Our target is a DUF192 domain-containing protein from Rhodospirillales, possibly just one domain of it. Its site is an exposed strand edge, flanked by loops and a short helical stretch. We begin with a 63-residue minibinder that lays its first strand along that edge and sets its second helix alongside.

Target sequence: MLKRIFLGLTLISLISGTSMPPVLAQSSSGVRFERSSLAIQTASKSHKFSIEIASTERQQQHGLMFRRRMAADAGMLFIYPVPQVITMWMKNTYIPLDMLFIGPDGTIVSIVQRAIPGSLETISSTEPAIAVLEVNGGTVSRLKIKRGDRINYPAFQGTR

Starting binder: PMIFFEFYFDESALPESMRKLLKKIKELQKEFEESGKDEKIFQQIQKYKSKFEKAYLKWKAAQ

Modelled complex:
Amino acid sequence: MLKRIFLGLTLISLISGTSMPPVLAQSSSGVRFERSSLAIQTASKSHKFSIEIASTERQQQHGLMFRRRMAADAGMLFIYPVPQVITMWMKNTYIPLDMLFIGPDGTIVSIVQRAIPGSLETISSTEPAIAVLEVNGGTVSRLKIKRGDRINYPAFQGTR
Amino acid sequence: PMIFFEFYFDESALPESMRKLLKKIKELQKEFEESGKDEKIFQQIQKYKSKFEKAYLKWKAAQ
């Protein structure tokens, strides 16, 4: 008659197994954007902007939605893989925006000023563009930005 | 935010499969406007746009 007695060998070393549980934060994670900078070269001077980059479909569909404010020198650069006539809207967008449509060489090919917050009306580039820079409404007037001005940003430096 | 696009190049130079994707996108864009900007149609446009862009980049790299 052999009793296997695990007396005192039940080391509750199991308590040392309370390592950090995996974080199961299945939050509806907000869309996140990488930060960078660019310059807008006008006739008189260069204007530096702090930008967020929208390069994925999810980022581009979200854009500046739900933002209540944006710093005067901030913006969002939408970058596309193929030159195209780009159509935008102001769905769920609470701040007025200026939109700068940018050709493959970094030239501003068309401008829309003071797009109306919340509007579902379509806004299209008048020429093929590779990117759109969205900035606060009134920026174009304040800085005297014009069609033909150049955006200085690495993505546009390699086109000859 | 971006809604949709129209490519500015000779579509006849594209493979048939890519031309079919463009045709579907154009049809959906028309339905989107006619439906009063239906959200389900919007998501379909984004799906086909993504398919076309991936195919275009692959095809372009092979040229």

Nothing here has been tested at the bench: every structure and every effect on binding is a computed prediction. Swapped residues always belong to the binder, and the partners they touch belong to the target.

## Step 1: strand and second helix

We start with p.Met2Gln + p.Phe4Leu + p.Phe42Gln + p.Gln46Phe. Met2 packs against target Tyr80 and Met88, Phe4 against Thr87, Phe42 against Gln61 and Trp89, and Gln46 against Glu57 and Gln61.

The modelled interface improves greatly, and all four swaps go forward. Gln2 hydrogen-bonds to Tyr80 and adds packing on Gln60 and Ile86. Leu4 and Phe46 keep their predecessors' partners, while Gln42 only grazes Gln61. Glutamine's polar tip plausibly suits Tyr80's hydroxyl, though the credit is shared.

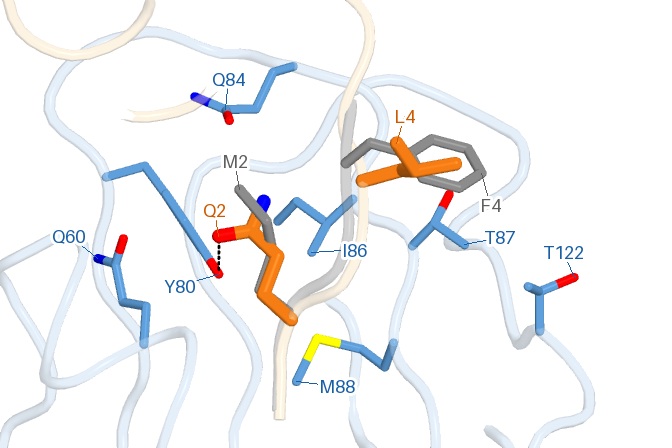
Here are p.Met2Gln + p.Phe4Leu by target Gln60, Tyr80 and Thr87, with old side chains gray, new ones orange and target residues blue. The close-ups each come from a single predicted structure, whose polar contacts are dashed; the text follows the consensus of the predictions, so the two can differ.

## Step 2: aspartates and aliphatics

Next comes p.Gln2Asp + p.Leu4Ile + p.Phe7Leu + p.Glu53Asp. Gln2 bonds to target Tyr80, Leu4 touches Thr87, Phe7 covers Val82 and Gln84, and Glu53 meets Pro81 and Gln84.

Predicted binding is much weaker. Asp2 loses the Tyr80 bond and the backbone bond to Gln60, Leu7 loses Val82, and Asp53 loses Gln84. These shorter side chains probably cannot reach.

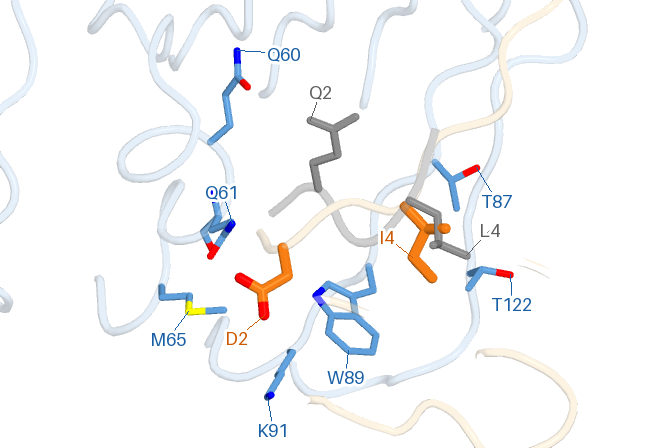
This shows p.Gln2Asp + p.Leu4Ile with target Gln60, Gln61 and Thr87.

## Step 3: both ends of the strand

Consider p.Pro1Ile + p.Leu4Gln + p.Phe9Tyr + p.Glu39Arg. Pro1 nestles among target Gln61, His62, Met65 and Trp89. Leu4 touches Thr87, Phe9 touches Val82, and Glu39 forms a salt bridge with Lys91.

This variant is expected to be a much weaker binder. Ile1 and Gln4 keep their contacts, but Tyr9 and Arg39 have no stable partner. Putting a positive charge near Lys91 may contribute.

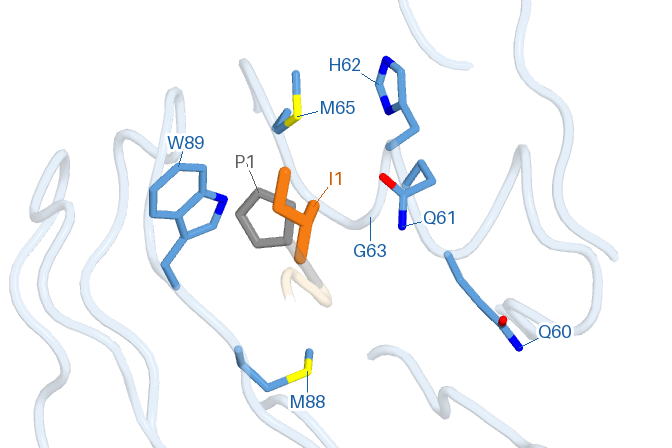
The old binder is laid onto the new pose to show p.Pro1Ile near target Gln61, His62, Met65 and Trp89.

## Step 4: along the strand

Now take p.Leu4Arg + p.Glu6Pro + p.Phe7Gln + p.Glu53Lys. Leu4 and Glu6 pair through their backbones with target Thr87 and Val85. Phe7 rests on Val82 and Gln84, and Glu53 bonds to Gln84.

The modelled interface deteriorates sharply, and the binder cannot be placed reliably. Proline is a natural suspect, since it lacks the backbone NH used in strand pairing.

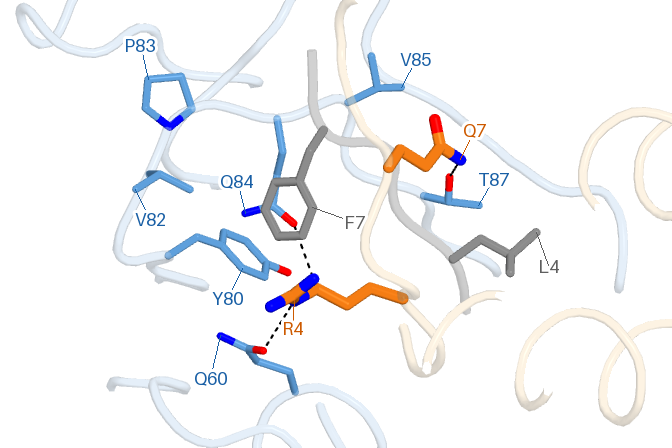
We see p.Leu4Arg + p.Phe7Gln with target Val82, Gln84 and Thr87.

## Step 5: tyrosines on the strand

Here we try p.Pro1Leu + p.Ile3Tyr + p.Leu4Tyr + p.Glu6Arg. Pro1's partners include target His62, Ile3 packs on Thr87, Met88 and Trp89, and Leu4 and Glu6 pair with Thr87 and Val85.

Predicted binding is weaker. The backbone pairing survives, but Leu1 trades His62 for Lys91, and Tyr3 trades Met88 for Thr122. The larger side chains may fit less comfortably.

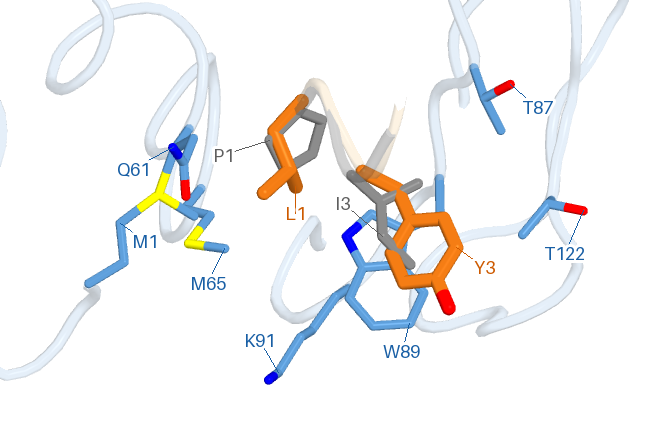
Shown are p.Pro1Leu + p.Ile3Tyr with target Met65, Trp89, Lys91 and Thr122.

## Step 6: position 3 and the second helix

The swaps are p.Ile3Trp + p.Glu39Asp + p.Glu53His + p.Leu57Gly. Ile3 lies against target Thr87 through Trp89, Glu39 pairs with Lys91, and Glu53 and Leu57 both touch Pro81.

We get what is expected to be a far weaker binder, with no trustworthy placement. Tryptophan might crowd the strand, and glycine might loosen the helix.

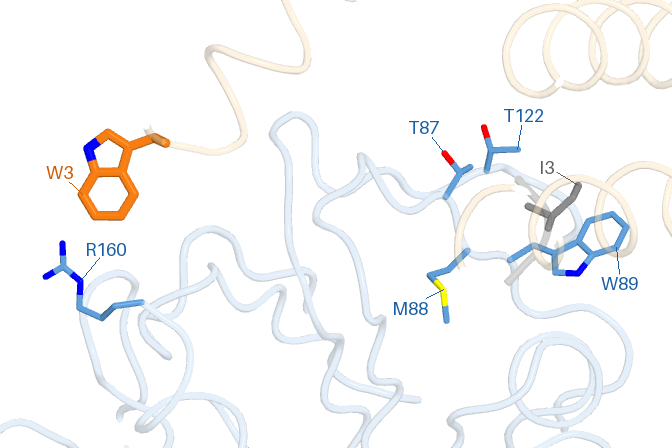
With the variant laid onto the earlier pose, p.Ile3Trp appears by target Thr87, Met88 and Trp89.

## Step 7: four strand positions

We turn to p.Pro1Ser + p.Ile3Met + p.Leu4Ile + p.Glu6Gln. Pro1's contacts include target Met65 and Trp89, while Ile3, Leu4 and Glu6 run along Val85 through Trp89.

The modelled interface deteriorates badly. Ser1 gains hydrogen bonds to Gln61 and Trp89 but gives up packing on Met65 and Trp89, and Met3 exchanges Met88 for Thr122. Serine may be too small to fill this corner.

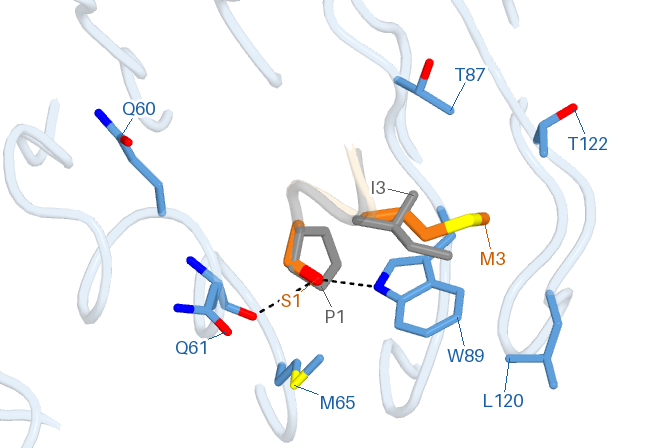
This view has p.Pro1Ser + p.Ile3Met with target Gln61, Met65, Trp89 and Thr122.

## Step 8: leucines, a ring and an acid

Next is p.Gln2Leu + p.Ile3Leu + p.Leu4Phe + p.Leu57Glu. Gln2 engages target Tyr80 and Ile86, Ile3 and Leu4 both touch Thr87, and Leu57 touches Pro81.

Predicted binding is far weaker. Leu2 cannot hydrogen-bond to Tyr80 and also loses Ile86, whereas the other positions keep their partners. That points toward position 2, without isolating it.

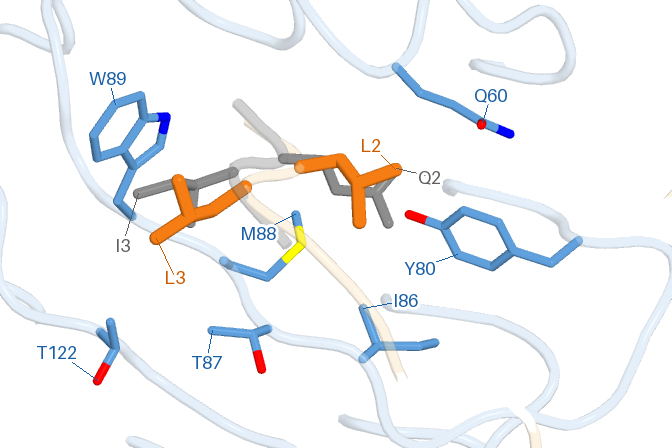
The old binder, laid onto the new pose, shows p.Gln2Leu + p.Ile3Leu by target Tyr80, Ile86 and Trp89.

## Step 9: away from the strand

Now we have p.Lys37Gln + p.Gln43Asp + p.Phe46Leu + p.Tyr56Phe. Lys37 leans on target Trp89, Gln43 bonds to Gln61, Phe46 covers Glu57 and Gln61, and Tyr56 touches Val82.

The result is expected to be a much weaker binder. Gln37 and Asp43 merely brush their partners, while Leu46 and Phe56 keep theirs. Lost reach is a plausible cause.

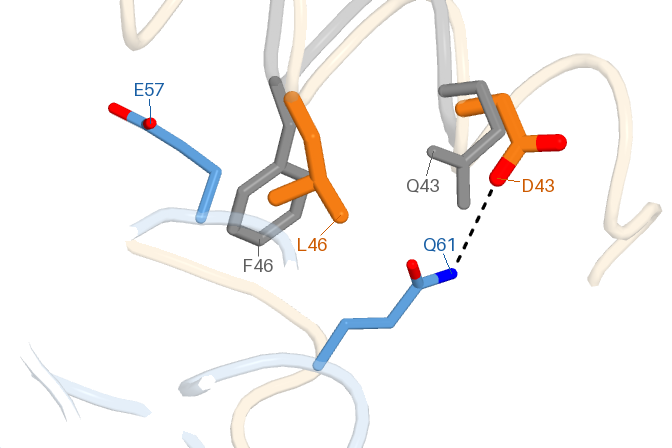
Here p.Phe46Leu + p.Gln43Asp face target Glu57 and Gln61.

## Step 10: positions 2, 6, 46 and 53

Consider p.Gln2Tyr + p.Glu6Gln + p.Phe46Leu + p.Glu53Met. Gln2 bonds to target Tyr80, Glu6 to the Val85 backbone and Glu53 to Gln84, while Phe46 packs on Glu57 and Gln61.

The modelled interface deteriorates severely, leaving no dependable pose. Tyrosine may be too bulky for position 2, and methionine is a poor hydrogen-bond partner for Gln84.

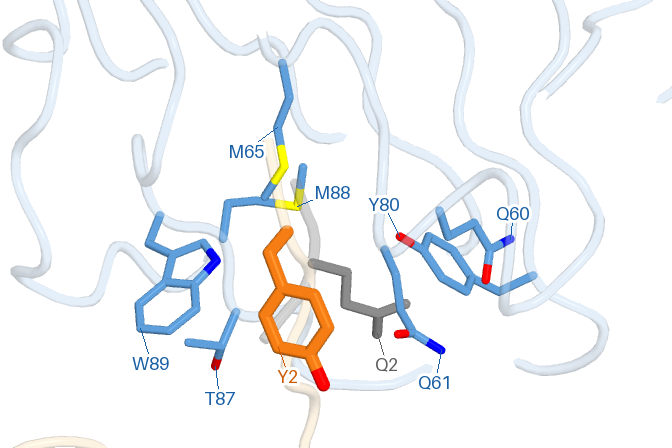
We see p.Gln2Tyr with target Gln60, Tyr80 and Met88.

## Step 11: the tip, the loops and the first helix

Take p.Pro1Gln + p.Tyr8Asp + p.Gln29Lys + p.Lys37Phe. Pro1 sits among target Gln61, His62, Met65 and Trp89. Tyr8 touches Val85, Lys37 touches Trp89, and Gln29 has no regular partner.

Predicted binding is stronger, so this becomes the best design so far. Gln1 keeps proline's contacts and adds hydrogen bonds to Thr93 and the Lys91 backbone. Phe37 packs on Trp89, while Asp8 and Lys29 make no lasting contact. The added bonds and the ring against tryptophan could both help.

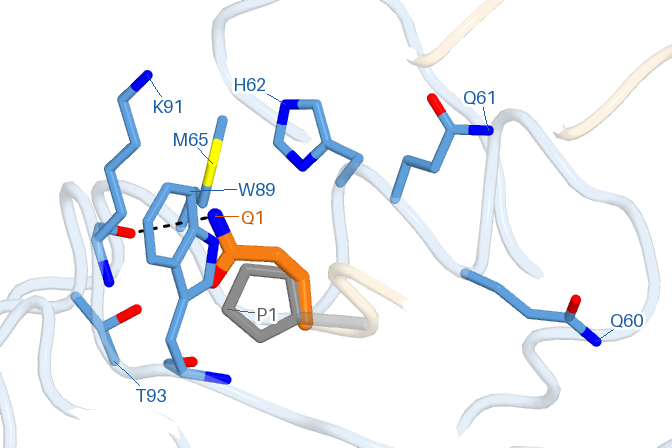
This shows p.Pro1Gln with target His62, Trp89, Lys91 and Thr93.

## Step 12: rings and a glycine

From there we try p.Gln1Tyr + p.Ile3Phe + p.Glu6Gly + p.Phe46His. Gln1 bonds to target Lys91 and Thr93, Ile3 packs on Trp89, Glu6 pairs with Val85, and Phe46 covers Glu57 and Gln61.

This is expected to be a far weaker binder, and its position is uncertain. Bulky rings and a flexible glycine could unsettle the strand.

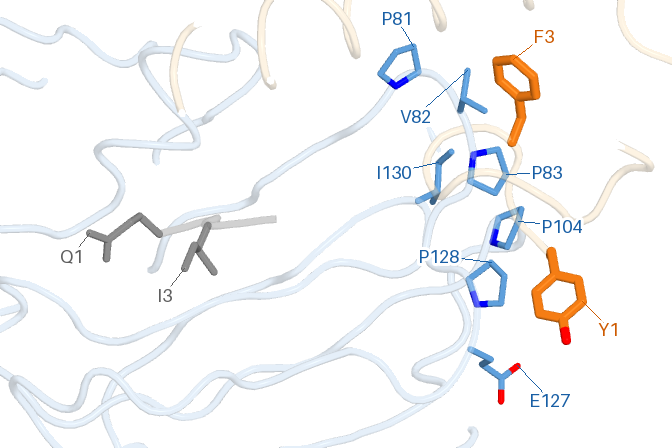
Laid onto the earlier pose, the variant shows p.Gln1Tyr + p.Ile3Phe, with target Pro81, Val82 and Pro128 drawn.

## Step 13: around target Val82

Next come p.Phe7Lys + p.Phe37Tyr + p.Glu53Gln + p.Leu57Gln. Phe7, Glu53 and Leu57 all pack on target Val82, and Phe37 packs on Trp89.

Predicted binding is much weaker, with no convincing pose. Replacing Phe7 and Leu57 with polar residues probably strips Val82 of its greasy cover.

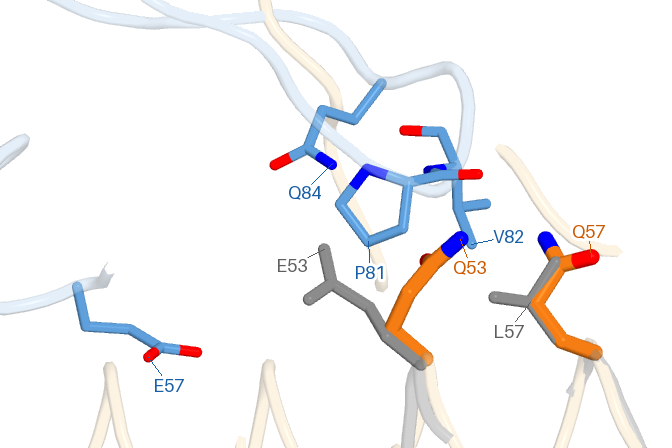
The variant is laid onto the earlier pose to show p.Glu53Gln + p.Leu57Gln near target Pro81, Val82 and Gln84.

## Step 14: around target Lys91

Here the swaps are p.Gln1Val + p.Glu39Leu. Gln1 bonds to target Thr93 and the Lys91 backbone, and Glu39 pairs with Lys91's charge.

The modelled interface deteriorates. Val1 loses those bonds and its His62 contact, and Leu39 finds no partner. This region seems to reward polar groups, though we cannot separate the two swaps.

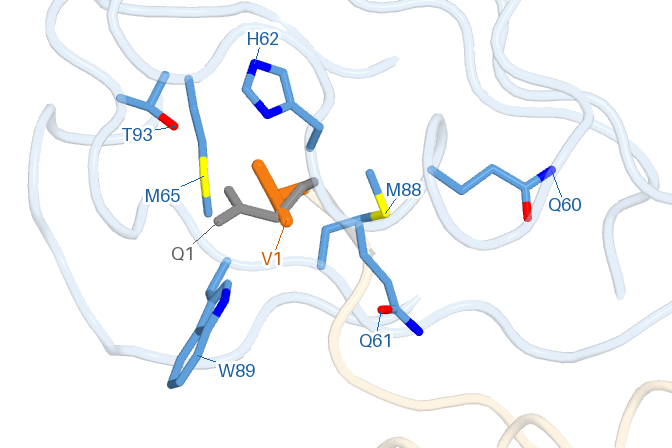
Shown is p.Gln1Val with target His62, Trp89 and Thr93.

## Step 15: positions 2, 3, 46 and 49

Now consider p.Gln2Arg + p.Ile3Tyr + p.Phe46Leu + p.Lys49Pro. Gln2 bonds to target Tyr80 and Lys49 to Gln84. Ile3 packs on Trp89, and Phe46 on Glu57 and Gln61.

Predicted binding is far weaker, and no reliable arrangement emerges. Proline may kink the helix, and arginine may overfill position 2.

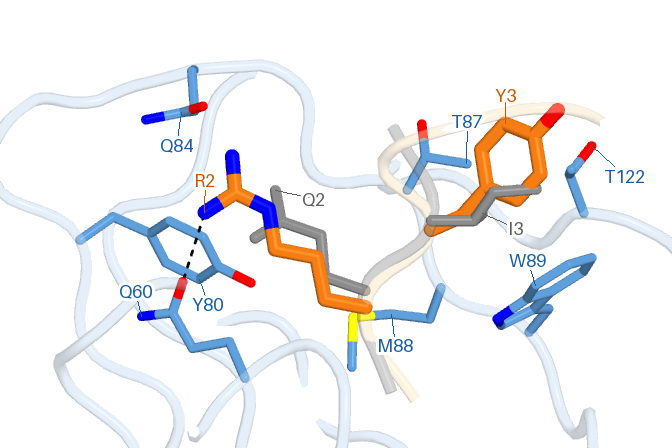
This view has p.Gln2Arg + p.Ile3Tyr with target Gln60, Tyr80 and Trp89.

## Step 16: two hydrophobic positions

We move to p.Ile3Leu + p.Phe9Val. Ile3 packs on target Thr87, Met88 and Trp89, and Phe9 on Val82.

This variant is expected to be a stronger binder, and both swaps are kept. Leu3 drops Met88 and Val9 hardly reaches Val82. However, binder Asp8 gains packing and a backbone bond with target Pro83, and binder Ser50 meets target Glu57. A smaller residue 9 may let the strand pairing extend. Leu3 also appeared in step 8, so the setback there probably came from its companions.

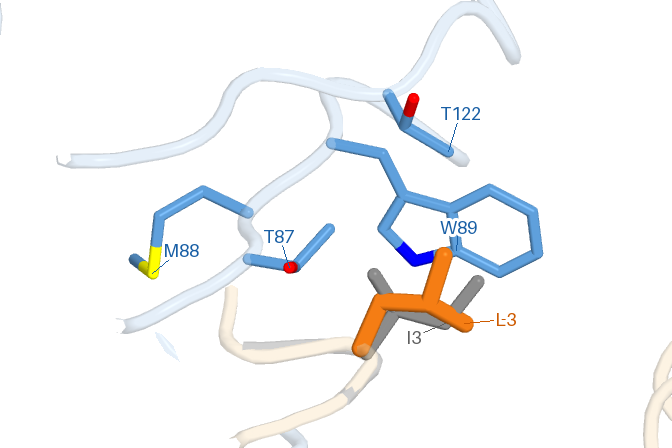
Here is p.Ile3Leu beside target Thr87, Met88 and Trp89.

## Step 17: an acid and branched side chains

Take p.Gln1Glu + p.Leu3Ile + p.Leu4Ile + p.Gln42Val. Gln1 packs on target Gln61, His62, Met65 and Trp89, Leu3 and Leu4 pair with Thr87, and Gln42 touches Gln61.

The modelled interface deteriorates greatly. Glu1 bonds to Thr93 but loses packing on Gln61 and Trp89 and sits near target Glu134, while Val42 loses Gln61. Repulsion between the acids is a likely contributor.

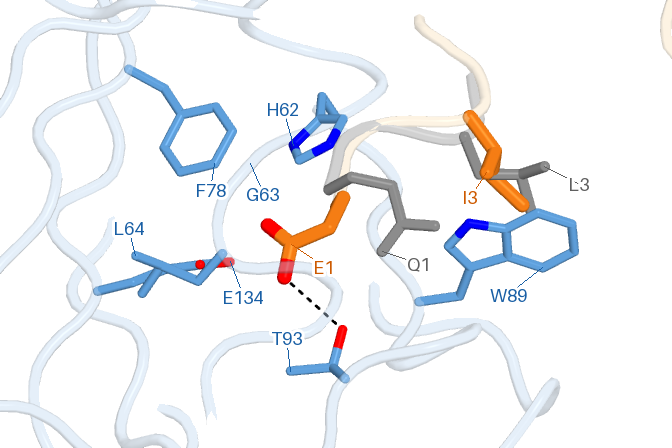
We see p.Gln1Glu + p.Leu3Ile with target His62, Trp89, Thr93 and Glu134.

## What this target wants

The best design overall comes from step 16 and carries the swaps of steps 1, 11 and 16. It is expected to be a much stronger binder than the start, and its modelled interface is a confident one.

Final binder: QQLLFEFDVDESALPESMRKLLKKIKELKKEFEESGFDEKIQQQIFKYKSKFEKAYLKWKAAQ

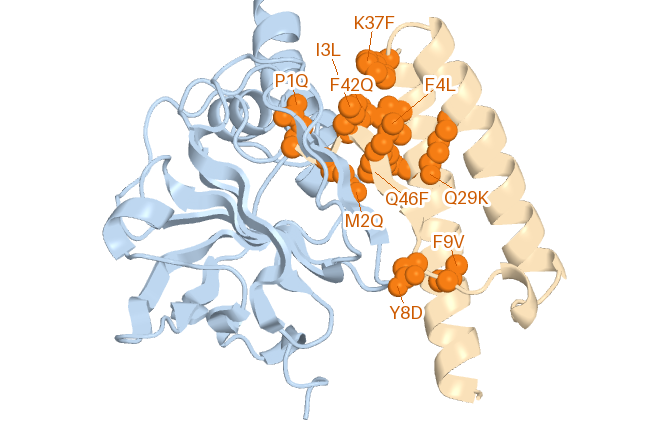
The whole final complex has the target pale blue, the binder pale orange, and side chains changed from the start as orange spheres.

Since the swaps came in groups, single-position preferences remain inferences. The predictions favor a binder strand whose backbone pairs with target Gln60, Pro83, Val85, Thr87 and Trp89. At binder positions 1 and 2 they favor glutamine, long and neutral enough to pack while bonding to the target's Lys91 backbone and Tyr80. Position 3 suits a mid-sized aliphatic residue, position 4 leucine, and position 9 perhaps something small.

Around the strand, they favor hydrophobic cover: binder Phe37 on target Trp89, Phe46 on Glu57 and Gln61, and Phe7, Tyr56 and Leu57 on the Pro81–Val82 patch. Binder Lys49 and Glu53 supply hydrogen bonds to target Gln84.

The predictions argue against acids at binder positions 1 and 2, aromatic rings at positions 1 through 3, proline or glycine within the pairing strand or second helix, and shortening side chains that must reach a polar partner.